# Reading a Nanobody Interface on Ribosomal Protein bL17

## The two sequences

Target, large ribosomal subunit protein bL17: MRHKKRGRRLSRDTSHRQAMIKNMLVSLFKHERIETTVPRAKELRPVAEKVITLGKRGDLHARRQALSILNGDKEVVHKLFTDLAERNKDRQGGYTRILKTRFRYGDCAPMSFIELVERDATSAAE

Starting binder, a nanobody (VHH): EVQLVESGGGVVQPGGSLRLSCVASRILSRILFMAWYRQTPGNQRDWLATIWSDGDIYYADSVKGRFTVSRDNAKNTVYLQMNSLRPEDTALYYCRDRGDSYWGQGTLVTVSS

A model of the two together, with the target as the first chain:
């Protein structure tokens, strides 16, 4: 954009952050493990656990909420309500974990993996 | 608890069509969703499609455009219409609701020339 005009309508940092969180959440549920900065992983974790709770609740209202949070990704929503919810049916929270790794070269950002605690063996091999 | 029974499998030529049926033991509109899967020997079950209780239908990309899901609430039956069948569609086909951990016997579809 430029400017002013940044657009005419200024982009809001909150909107960009929310879109990024939604994209990371879709990736997390699809791949079951993603790499991101420690602050991002900590921001993502409560949203991811809320969404898994929606899958466990298992009604159409929960589907609509999950679909909105997951950017309308129908395949990930199906996976959530069948596979991911079933894996965690006996677990009372703590569906994800954050594994700190090291600092990123260049900007020294503290990095981590955030992953599902109950993971598919095939996904873990990736 | 919902009991689901698959039927309608058979032998067809490539390019042919089949319609599979899944009969539920109770009213379909009270079941969150019904989903179709298939499995070849030695492989995991693959998700194909889901019909939700509000009538919305999700398809896997591998079958979009060739397979169609429908339901008949009066008969408590969900159908999978399979068109343009290919040899790689040969599999054991299953239907299942959300919460049941048990798989039925399935219905065999064989596509061969």
């Amino acid at each position: 954009m430029r400017h002013k005009k940044r657009g005419r309508r200024l982009s809001r940092d909150t909107s960009h952050r929310q879109a990024m969180i939604k994209n990371m959440l879709v990736s997390l549920f699809k791949h079951e493990r993603i790499e991101t900065t420690v602050p991002r992983a900590k921001e993502l974790r409560p949203v991811a656990e809320k969404v898994i709770t929606l899958g466990k609740r298992g009604d159409l209202h929960a589907r609509r909420q999950a679909l909105s949070i997951l950017n309308g990704d129908k395949e990930v929503v199906h996976k959530l309500f069948t596979d991911l919810a079933e894996r965690n049916k006996d677990r009372q929270g703590g569906y994800t974990r954050i594994l700190k790794t090291r600092f990123r070269y260049g900007d020294c950002a503290p990095m981590s993996f955030i992953e599902l605690v109950e993971r598919d063996a095939t996904s873990a091999a990736e | 608890e919902v009991q689901l029974v698959e039927s309608g499998g058979g032998v067809v030529q490539p390019g042919g069509s089949l319609r599979l049926s899944c009969v539920a033991s109770r009213i379909l509109s009270r079941i969150l969703f019904m989903a179709w899967y298939r499995q070849t020997p030695g492989n995991q079950r693959d998700w194909l499609a889901t019909i939700w209780s509000d009538g919305d239908i999700y398809y896997a990309d591998s079958v979009k455009g060739r397979f169609t899901v429908s339901r008949d609430n009066a008969k408590n039956t969900v159908y999978l219409q399979m068109n343009s069948l290919r040899p790689e569609d040969t599999a054991l086909y299953y239907c299942r609701d959300r919460g049941d951990s048990y798989w039925g016997q399935g219905t065999l579809v064989t596509v061969s020339s």

Residue numbers simply count along each chain, not by an antibody scheme. Everything here, structures and outcomes alike, is a computed prediction; nothing has been measured in an assay.

## The site

The nanobody sits on a mostly helical face of the target. Leu60, Leu67, Val77 and Phe81 offer greasy surface, Arg63 and Lys74 bring positive charge, and His78 can both pack and hydrogen-bond. Gly58 and Asp59 form a small loop at one side.

In the starting model, the binder's Leu32 (CDR1) covers Gly58, Asp59 and Leu60, while Phe33 rests on Thr82. Trp47, a framework residue, and Thr50 (CDR2) both reach His78. Farther along CDR2, Trp52 packs against Arg63 and Phe81, Asp54 pairs with Arg63, and Tyr58 lies on Lys74 and Val77. From CDR3, Arg98 hydrogen-bonds to the target's backbone at Gly55, Lys56 and Phe81. This design is the first current lead.

## CDR3 and CDR1 near the Gly58 loop

Problem: G99L gives CDR3 a greasy side chain where glycine has none. Does the mutant improve on the current lead?

Solution: The mutation is predicted to be harmful, so the lead stays. Gly99 has no steady target contact, and Leu99 only grazes the target's Arg57 and Gly58. The pose shifts: Leu32 gains Arg63 and Phe81, but Trp47 loses Glu75, Asp54 loses Leu60 and Tyr58 loses Val77. The added bulk probably earns too little to repay those losses.

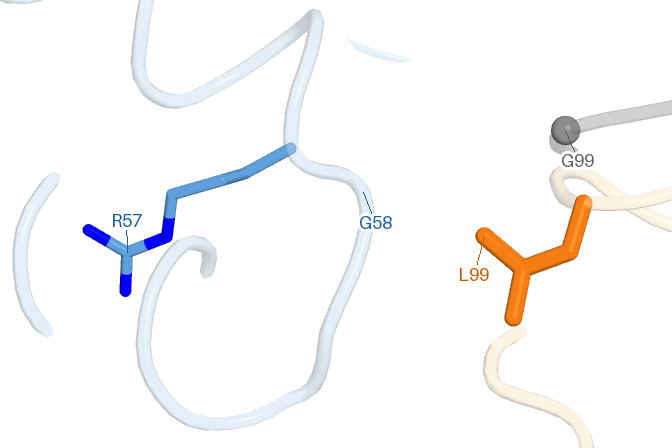
Close-up of G99L, with the old binder laid onto the new pose: old side chain gray, new one orange, and the target's Arg57 and Gly58 blue. Each close-up shows one of several predicted models, with close polar atoms joined by dashes; some don't hold up in repeat predictions, and the text doesn't count them.

Problem: L32F puts an aromatic ring in CDR1 in place of a smaller greasy side chain. How does the mutant compare?

Solution: The calculation disfavors it, and the lead is unchanged. Phe32 keeps Leu32's contacts with Gly58, Asp59 and Leu60 and adds Phe81. Elsewhere, Arg98 loses its hydrogen bond to the backbone of Phe81, Trp47 loses Glu75 and Tyr58 loses Val77. A likely reading is that the larger ring disturbs its neighbors more than its extra contact helps.

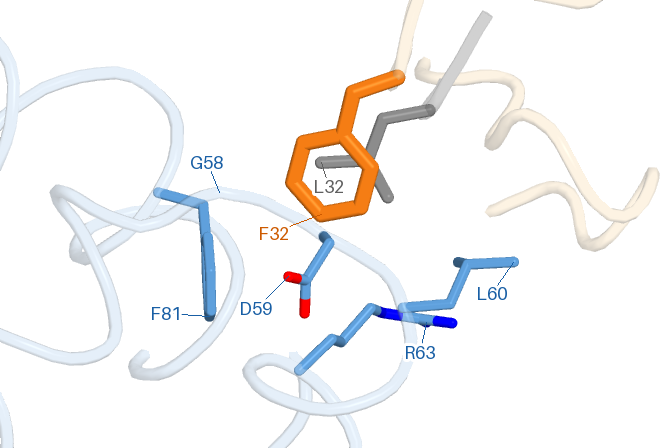
Close-up of L32F with the target's Gly58, Asp59, Leu60, Arg63 and Phe81.

## CDR2 beside Arg63, and its CDR3 neighbor

Problem: D56V + G99L swaps a negative CDR2 side chain for a greasy one and brings leucine to position 99. What does the pair do?

Solution: Together the mutations are predicted to be helpful, and both carry forward in a new current lead. Val56 packs on the target's Arg63, which Asp56 only grazes; Leu99 has no steady contact. Thr50 loses its packing on His78, and Tyr58 loses Val77. Since G99L alone is disfavored, D56V probably matters to the gain, but it is not tested alone, and the contacts explain the result only in part.

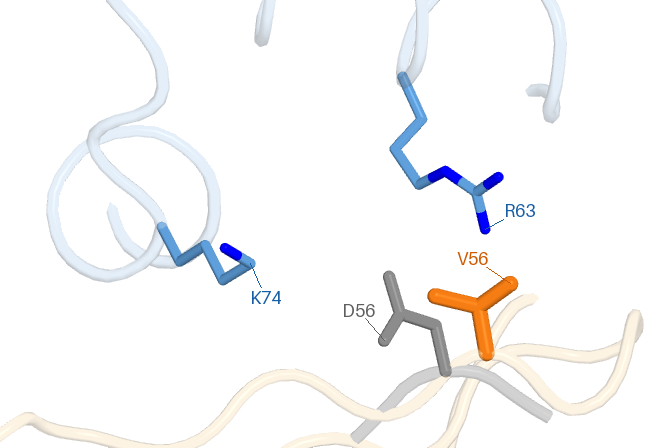
Close-up of D56V with the target's Arg63 and Lys74.

Problem: S53F + R98T enlarges a small CDR2 residue and shortens a long, charged CDR3 residue. Does the lead tolerate both?

Solution: No; the pair is predicted to be strongly harmful, and the lead stands. In the lead, Ser53 lightly touches Leu60, while Arg98 hydrogen-bonds to the backbone of Gly55 and Phe81. The mutant yields no pose reliable enough to read new contacts from. Threonine is short and uncharged, so losing arginine's reach is a plausible cause, though the two mutations are not separated.

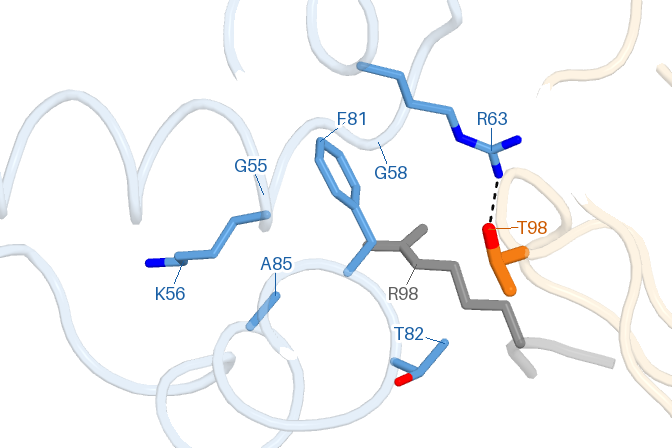
Close-up of R98T with the target's Gly55, Lys56, Gly58, Arg63, Phe81, Thr82 and Ala85.

## The CDR3 arm

Problem: D100E lengthens an acidic CDR3 side chain slightly and keeps its charge. Does that matter?

Solution: The mutation is predicted to be harmless, with no clear change, and it is not carried forward. Neither Asp100 nor Glu100 has a steady target contact, which fits the flat result.

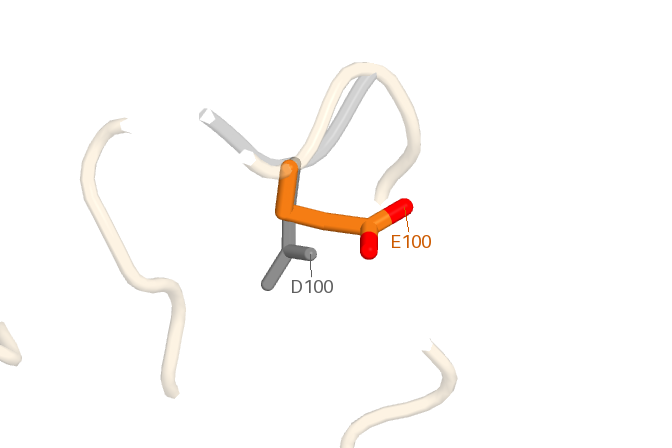
Close-up of D100E, where no target residue is close enough to be drawn.

Problem: R98Y replaces the charged CDR3 arm with an aromatic residue that can still hydrogen-bond. Is that enough?

Solution: The calculation disfavors this mutant heavily, and the lead remains. Arg98's hydrogen bonds to the backbone of Gly55 and Phe81 have no dependable replacement, because the modelled complex is too uncertain. With only one mutation here, the loss belongs to position 98. Tyrosine's single hydroxyl and rigid ring seem a poor stand-in for a flexible, charged side chain.

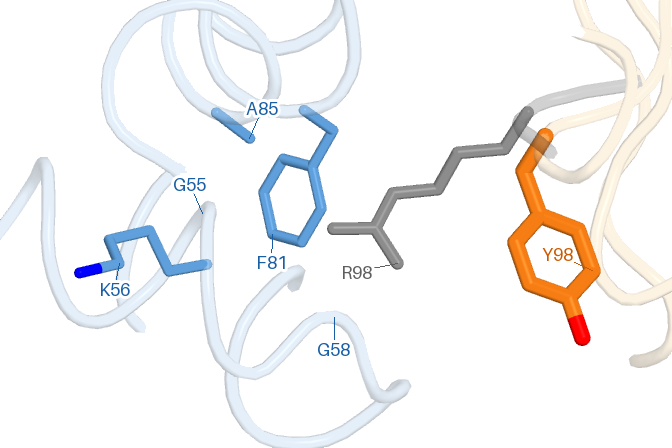
Close-up of R98Y, laid onto the earlier design's pose, with the target's Gly55, Lys56, Gly58, Phe81 and Ala85.

Problem: R98G removes the same side chain altogether. What is left without it?

Solution: Very little: the mutation is predicted to be greatly harmful and is dropped. Glycine has no side chain with which to make Arg98's hydrogen bonds to Gly55 and Phe81, and the model finds no trustworthy placement. The arm itself appears to be needed.

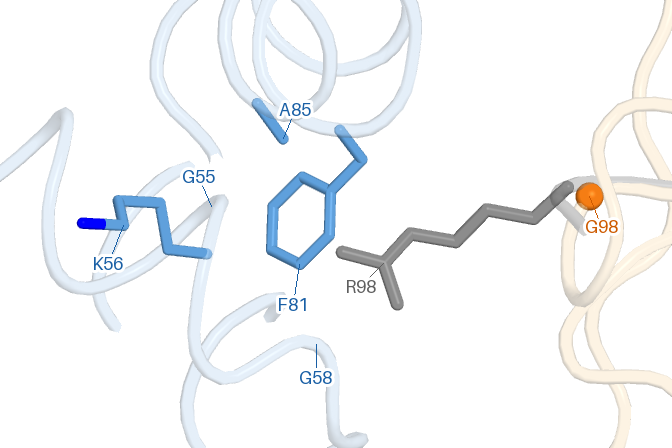
Close-up of R98G, laid onto the earlier design's pose, with the target's Gly55, Lys56, Gly58, Phe81 and Ala85.

## CDR1 and CDR2 across the helices

Problem: F33P + T50M changes a CDR1 aromatic to proline and a small polar CDR2 residue to methionine. How does the double mutant fare?

Solution: It is predicted to be far worse than the lead, which stays. Before the change, Phe33 packs on His78 and Thr82, and Thr50 hydrogen-bonds to His78; afterwards the pose cannot be trusted. Methionine lacks threonine's hydroxyl and proline lacks an aromatic ring, so either swap could contribute. The test does not say which dominates.

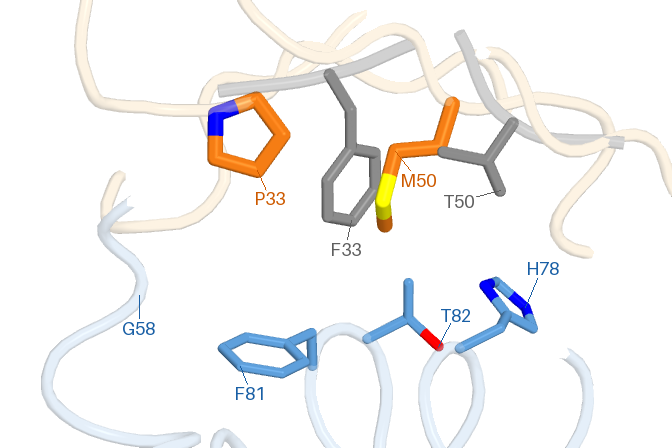
Close-up of F33P + T50M with the target's Gly58, His78, Phe81 and Thr82.

Problem: W52L + Y58V trims two CDR2 aromatics to smaller greasy side chains. Is greasiness alone sufficient?

Solution: Not by this calculation, which finds the pair severely harmful; the lead keeps both aromatics. Trp52 packs on Arg63 and Phe81, while Tyr58 packs on Arg63, Leu67 and Lys74 and hydrogen-bonds to Arg63. No dependable pose survives. Leucine and valine offer less surface, a likely but unseparated cause.

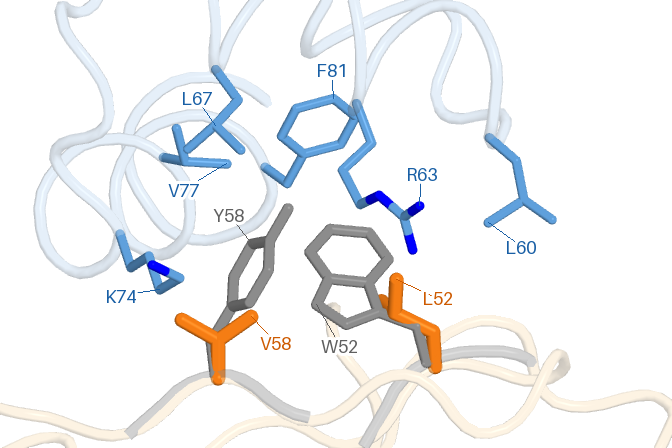
Close-up of W52L + Y58V, laid onto the earlier design's pose, with the target's Leu60, Arg63, Leu67, Lys74, Val77 and Phe81.

Problem: S53A + D54S trims one CDR2 residue and strips the negative charge from its neighbor. What follows?

Solution: A large predicted loss follows, and neither mutation is kept. Asp54 forms salt bridges with the target's Arg63 and Arg64 and packs on Leu60; Ser53 only brushes Leu60. The new arrangement is too uncertain to interpret. Uncharged serine cannot form those salt bridges, so D54S is the likelier culprit, though not a proven one.

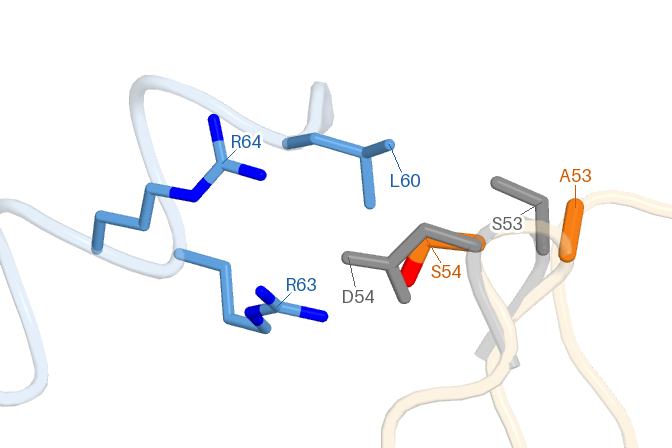
Close-up of S53A + D54S, laid onto the earlier design's pose, with the target's Leu60, Arg63 and Arg64.

Problem: L32Y + R98W places aromatic residues in both CDR1 and CDR3. Does the lead accept them?

Solution: The double mutant is strongly disfavored, and the lead holds. Leu32 covers Gly58, Asp59, Leu60 and Phe81, and Arg98 holds the backbone of Gly55 and Phe81; the model replaces neither set with confidence. Tryptophan lacks arginine's charge, and position 98 is already costly to change alone, so R98W may suffice to explain the loss. L32Y remains unjudged.

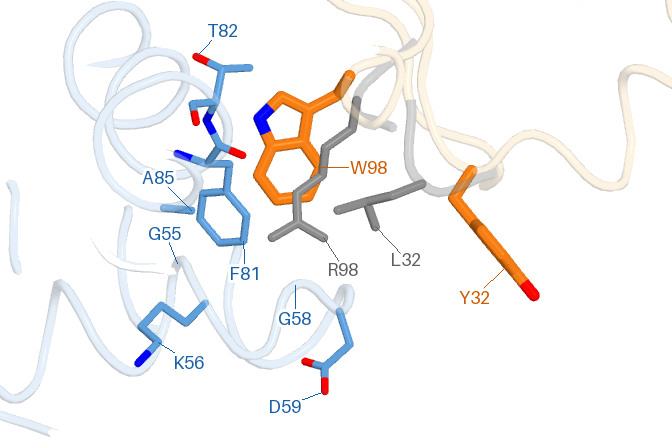
Close-up of L32Y + R98W, laid onto the earlier design's pose, with the target's Gly55, Lys56, Gly58, Asp59, Phe81, Thr82 and Ala85.

Problem: W52Y + S53H keeps an aromatic at 52 but makes it smaller, and gives 53 a polar ring. Is the exchange tolerated?

Solution: It is predicted to be badly harmful, leaving the lead as it is. Trp52's packing on Arg63 and Phe81 and Ser53's faint touch on Leu60 give way to an unreliable pose. Tyrosine's smaller ring may cover too little, but histidine could also be at fault.

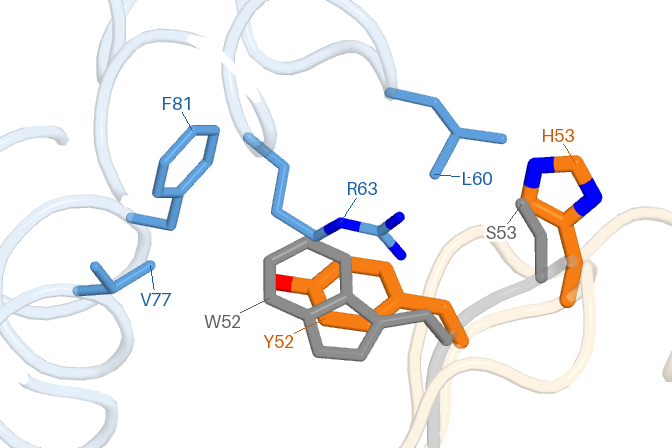
Close-up of W52Y + S53H, laid onto the earlier design's pose, with the target's Leu60, Arg63, Val77 and Phe81.

## Residue 33 and its neighbors

Problem: F33L exchanges a CDR1 aromatic for a smaller greasy side chain. Does the lead gain or lose?

Solution: It gains: the mutation is favored and joins the current lead. Leu33 keeps Thr82 but gives up Phe33's packing on His78. Meanwhile Trp52 and Tyr58 both pack on Val77, and Arg98 adds a hydrogen bond to the backbone of Gly58. The smaller side chain perhaps lets its neighbors settle better.

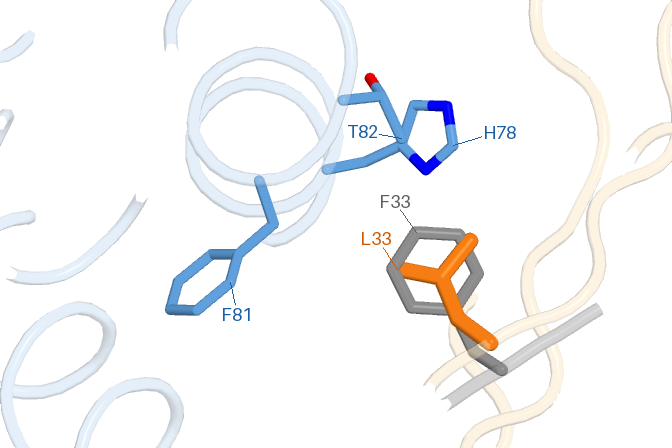
Close-up of F33L with the target's His78, Phe81 and Thr82.

Problem: W52P + R98S replaces a large CDR2 aromatic and the charged CDR3 arm with small residues. What happens?

Solution: The prediction is sharply unfavorable, and the lead is retained. Trp52 packs on Leu60, Arg63, Val77 and Phe81; Arg98 hydrogen-bonds to the backbone of Gly55, Lys56, Gly58 and Phe81. No convincing pose replaces them. Both substitutes are much smaller, and serine is uncharged, but the shares of blame stay unknown.

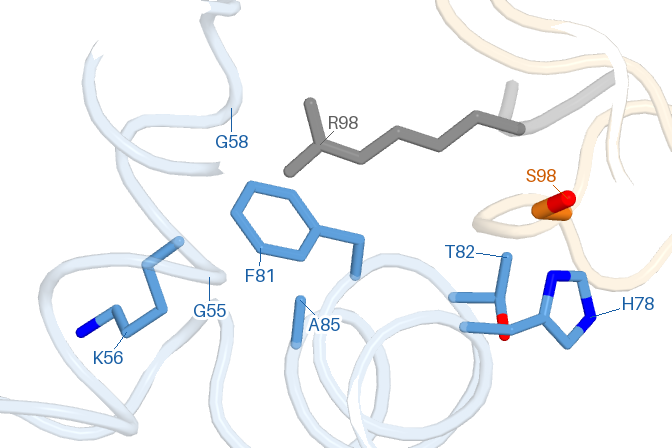
Close-up of R98S, laid onto the earlier design's pose, with the target's Gly55, Lys56, Gly58, His78, Phe81, Thr82 and Ala85.

Problem: L33I + S53Y makes a subtle change of greasy shape in CDR1 and a large addition in CDR2. Can the lead absorb both?

Solution: Apparently not; the pair is predicted to be very harmful and is set aside. Leu33 rests on Thr82 and Ser53 barely meets Leu60, yet the mutant has no credible pose. These modest contacts do not explain so large a drop, and the mutations are not separated.

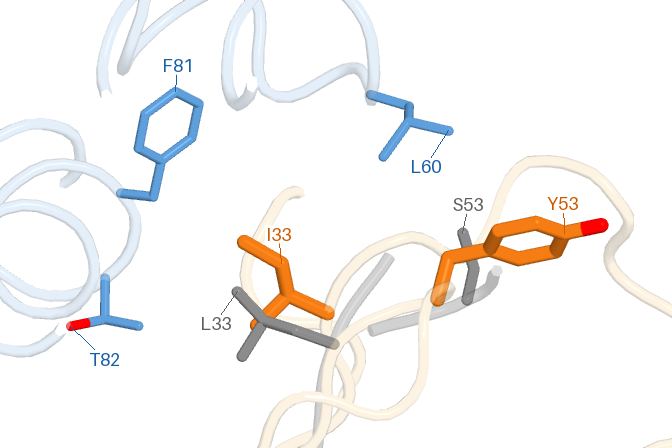
Close-up of L33I + S53Y with the target's Leu60, Phe81 and Thr82.

## The CDR2 edge along Lys74 and Val77

Problem: S53I + Y58W adds a greasy side chain at one CDR2 position and a larger aromatic at another. Does more surface help here?

Solution: The pair is predicted to be helpful, and both mutations enter the new current lead. Ile53 packs on Leu60, which Ser53 only brushes. Trp58 keeps Lys74 and Val77 and adds Arg63 and Leu67. Tyr37 and Thr50 gain packing on His78, though Trp47 loses its hydrogen bond there and Trp52 loses Leu60 and Val77. Broader greasy and aromatic cover is a reasonable explanation, with credit shared.

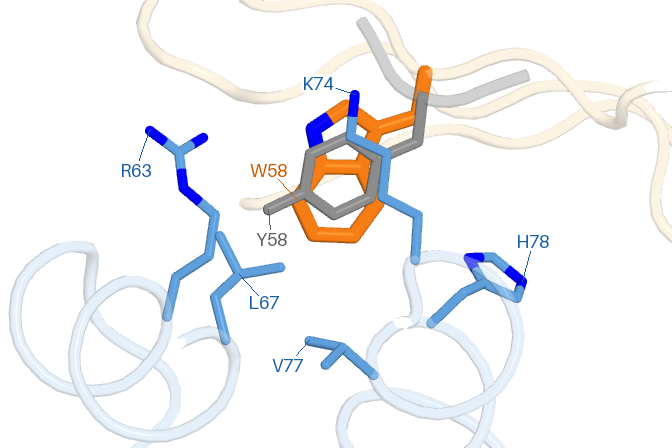
Close-up of Y58W with the target's Arg63, Leu67, Lys74, Val77 and His78.

Problem: V56D + W58F restores a negative charge at 56 and shrinks the aromatic at 58. Do new charge pairs compensate?

Solution: They do not; the mutant is heavily disfavored, and the lead keeps Val56 and Trp58. Asp56 does form salt bridges with Arg63 and Lys74. But the pose shifts, Phe58 trades Arg63, Leu67 and Val77 for Glu75 and His78, and Tyr37 loses His78. The smaller ring's lost cover may outweigh the added charge pairs, though the pair cannot be untangled.

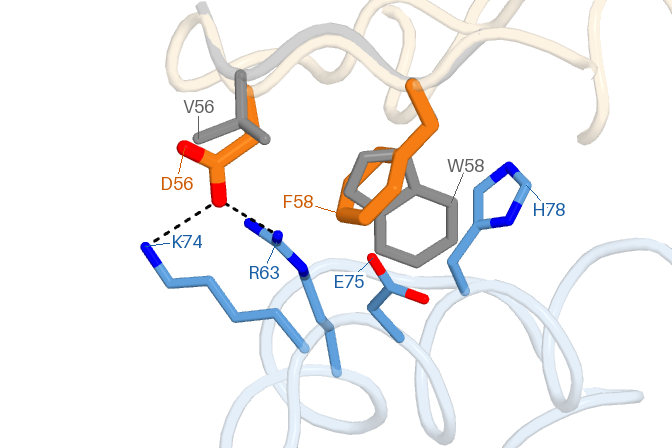
Close-up of V56D + W58F, with the old binder laid onto the new pose and the target's Arg63, Lys74, Glu75 and His78.

## The Gly58 loop and the Phe81 corner

Problem: L32M swaps one greasy CDR1 side chain for another of similar size. Is the difference felt?

Solution: Hardly: the mutation is predicted to be harmless, and the lead keeps Leu32. Met32 still packs on Leu60 but loses Gly58 and Asp59. Its similar size and greasiness probably explain the tolerance.

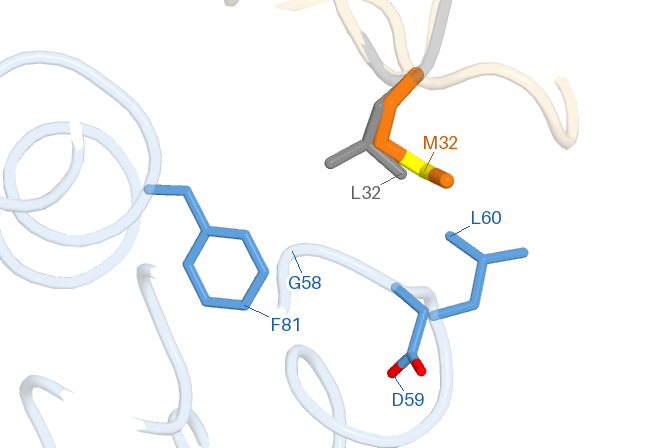
Close-up of L32M with the target's Gly58, Asp59, Leu60 and Phe81.

Problem: R98Q keeps a polar CDR3 side chain able to hydrogen-bond, but shorter and without charge. Will it serve?

Solution: The calculation says no, by a wide margin, and the lead is unchanged. Arg98 hydrogen-bonds to the backbone of Gly55 and Phe81 and packs on Phe81; Gln98 leaves no pose worth trusting. Polarity alone seems insufficient without arginine's length and charge.

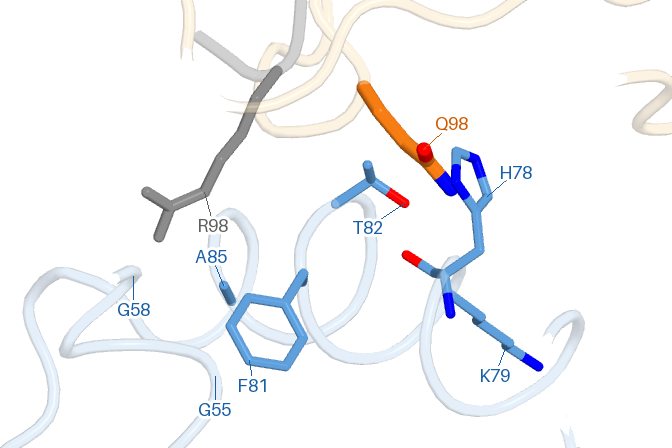
Close-up of R98Q, laid onto the earlier design's pose, with the target's Gly55, Gly58, His78, Lys79, Phe81, Thr82 and Ala85.

## What this target wants from a binder

The overall best design carries D56V + G99L + F33L + S53I + Y58W. It is predicted to be far better than the start, with a confidently modelled interface.

Final binder: EVQLVESGGGVVQPGGSLRLSCVASRILSRILLMAWYRQTPGNQRDWLATIWIDGVIWYADSVKGRFTVSRDNAKNTVYLQMNSLRPEDTALYYCRDRLDSYWGQGTLVTVSS

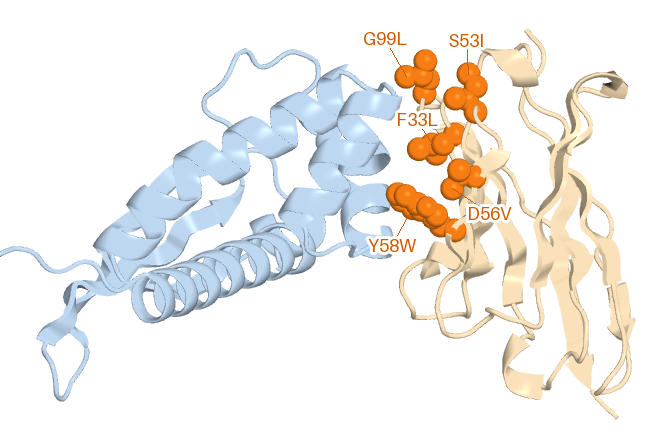
The whole final complex, target pale blue and binder pale orange, with side chains that differ from the start as orange spheres.

The clearest lesson is position 98. The predictions favor arginine, reaching the target's backbone at Gly55 and Phe81; tyrosine, glycine and glutamine each fail there alone.

In CDR1, position 32 wants a medium-sized greasy side chain against Leu60: leucine and methionine score alike, while phenylalanine is worse. Position 33 favors leucine over phenylalanine beside Thr82; proline and isoleucine appear only in failed pairs.

In CDR2, the predictions favor broad aromatics: Trp52 over Arg63 and Phe81, and Trp58 over Arg63, Leu67, Lys74 and Val77. Every smaller replacement fails, but always in company. Asp54 suits the positive Arg63, and Thr50 suits His78, with the same caution. Ile53 reaches Leu60 within a successful pair; its other replacements fail only in pairs. Val56 looks preferable to aspartate, though neither direction is tested alone.

Leu99 is acceptable alongside Val56 but harmful without it, and position 100 tolerates either acid. What to avoid, then, is shortening or neutralizing Arg98, crowding position 32 with phenylalanine, and, more tentatively, trimming the CDR2 aromatics or removing Asp54's charge.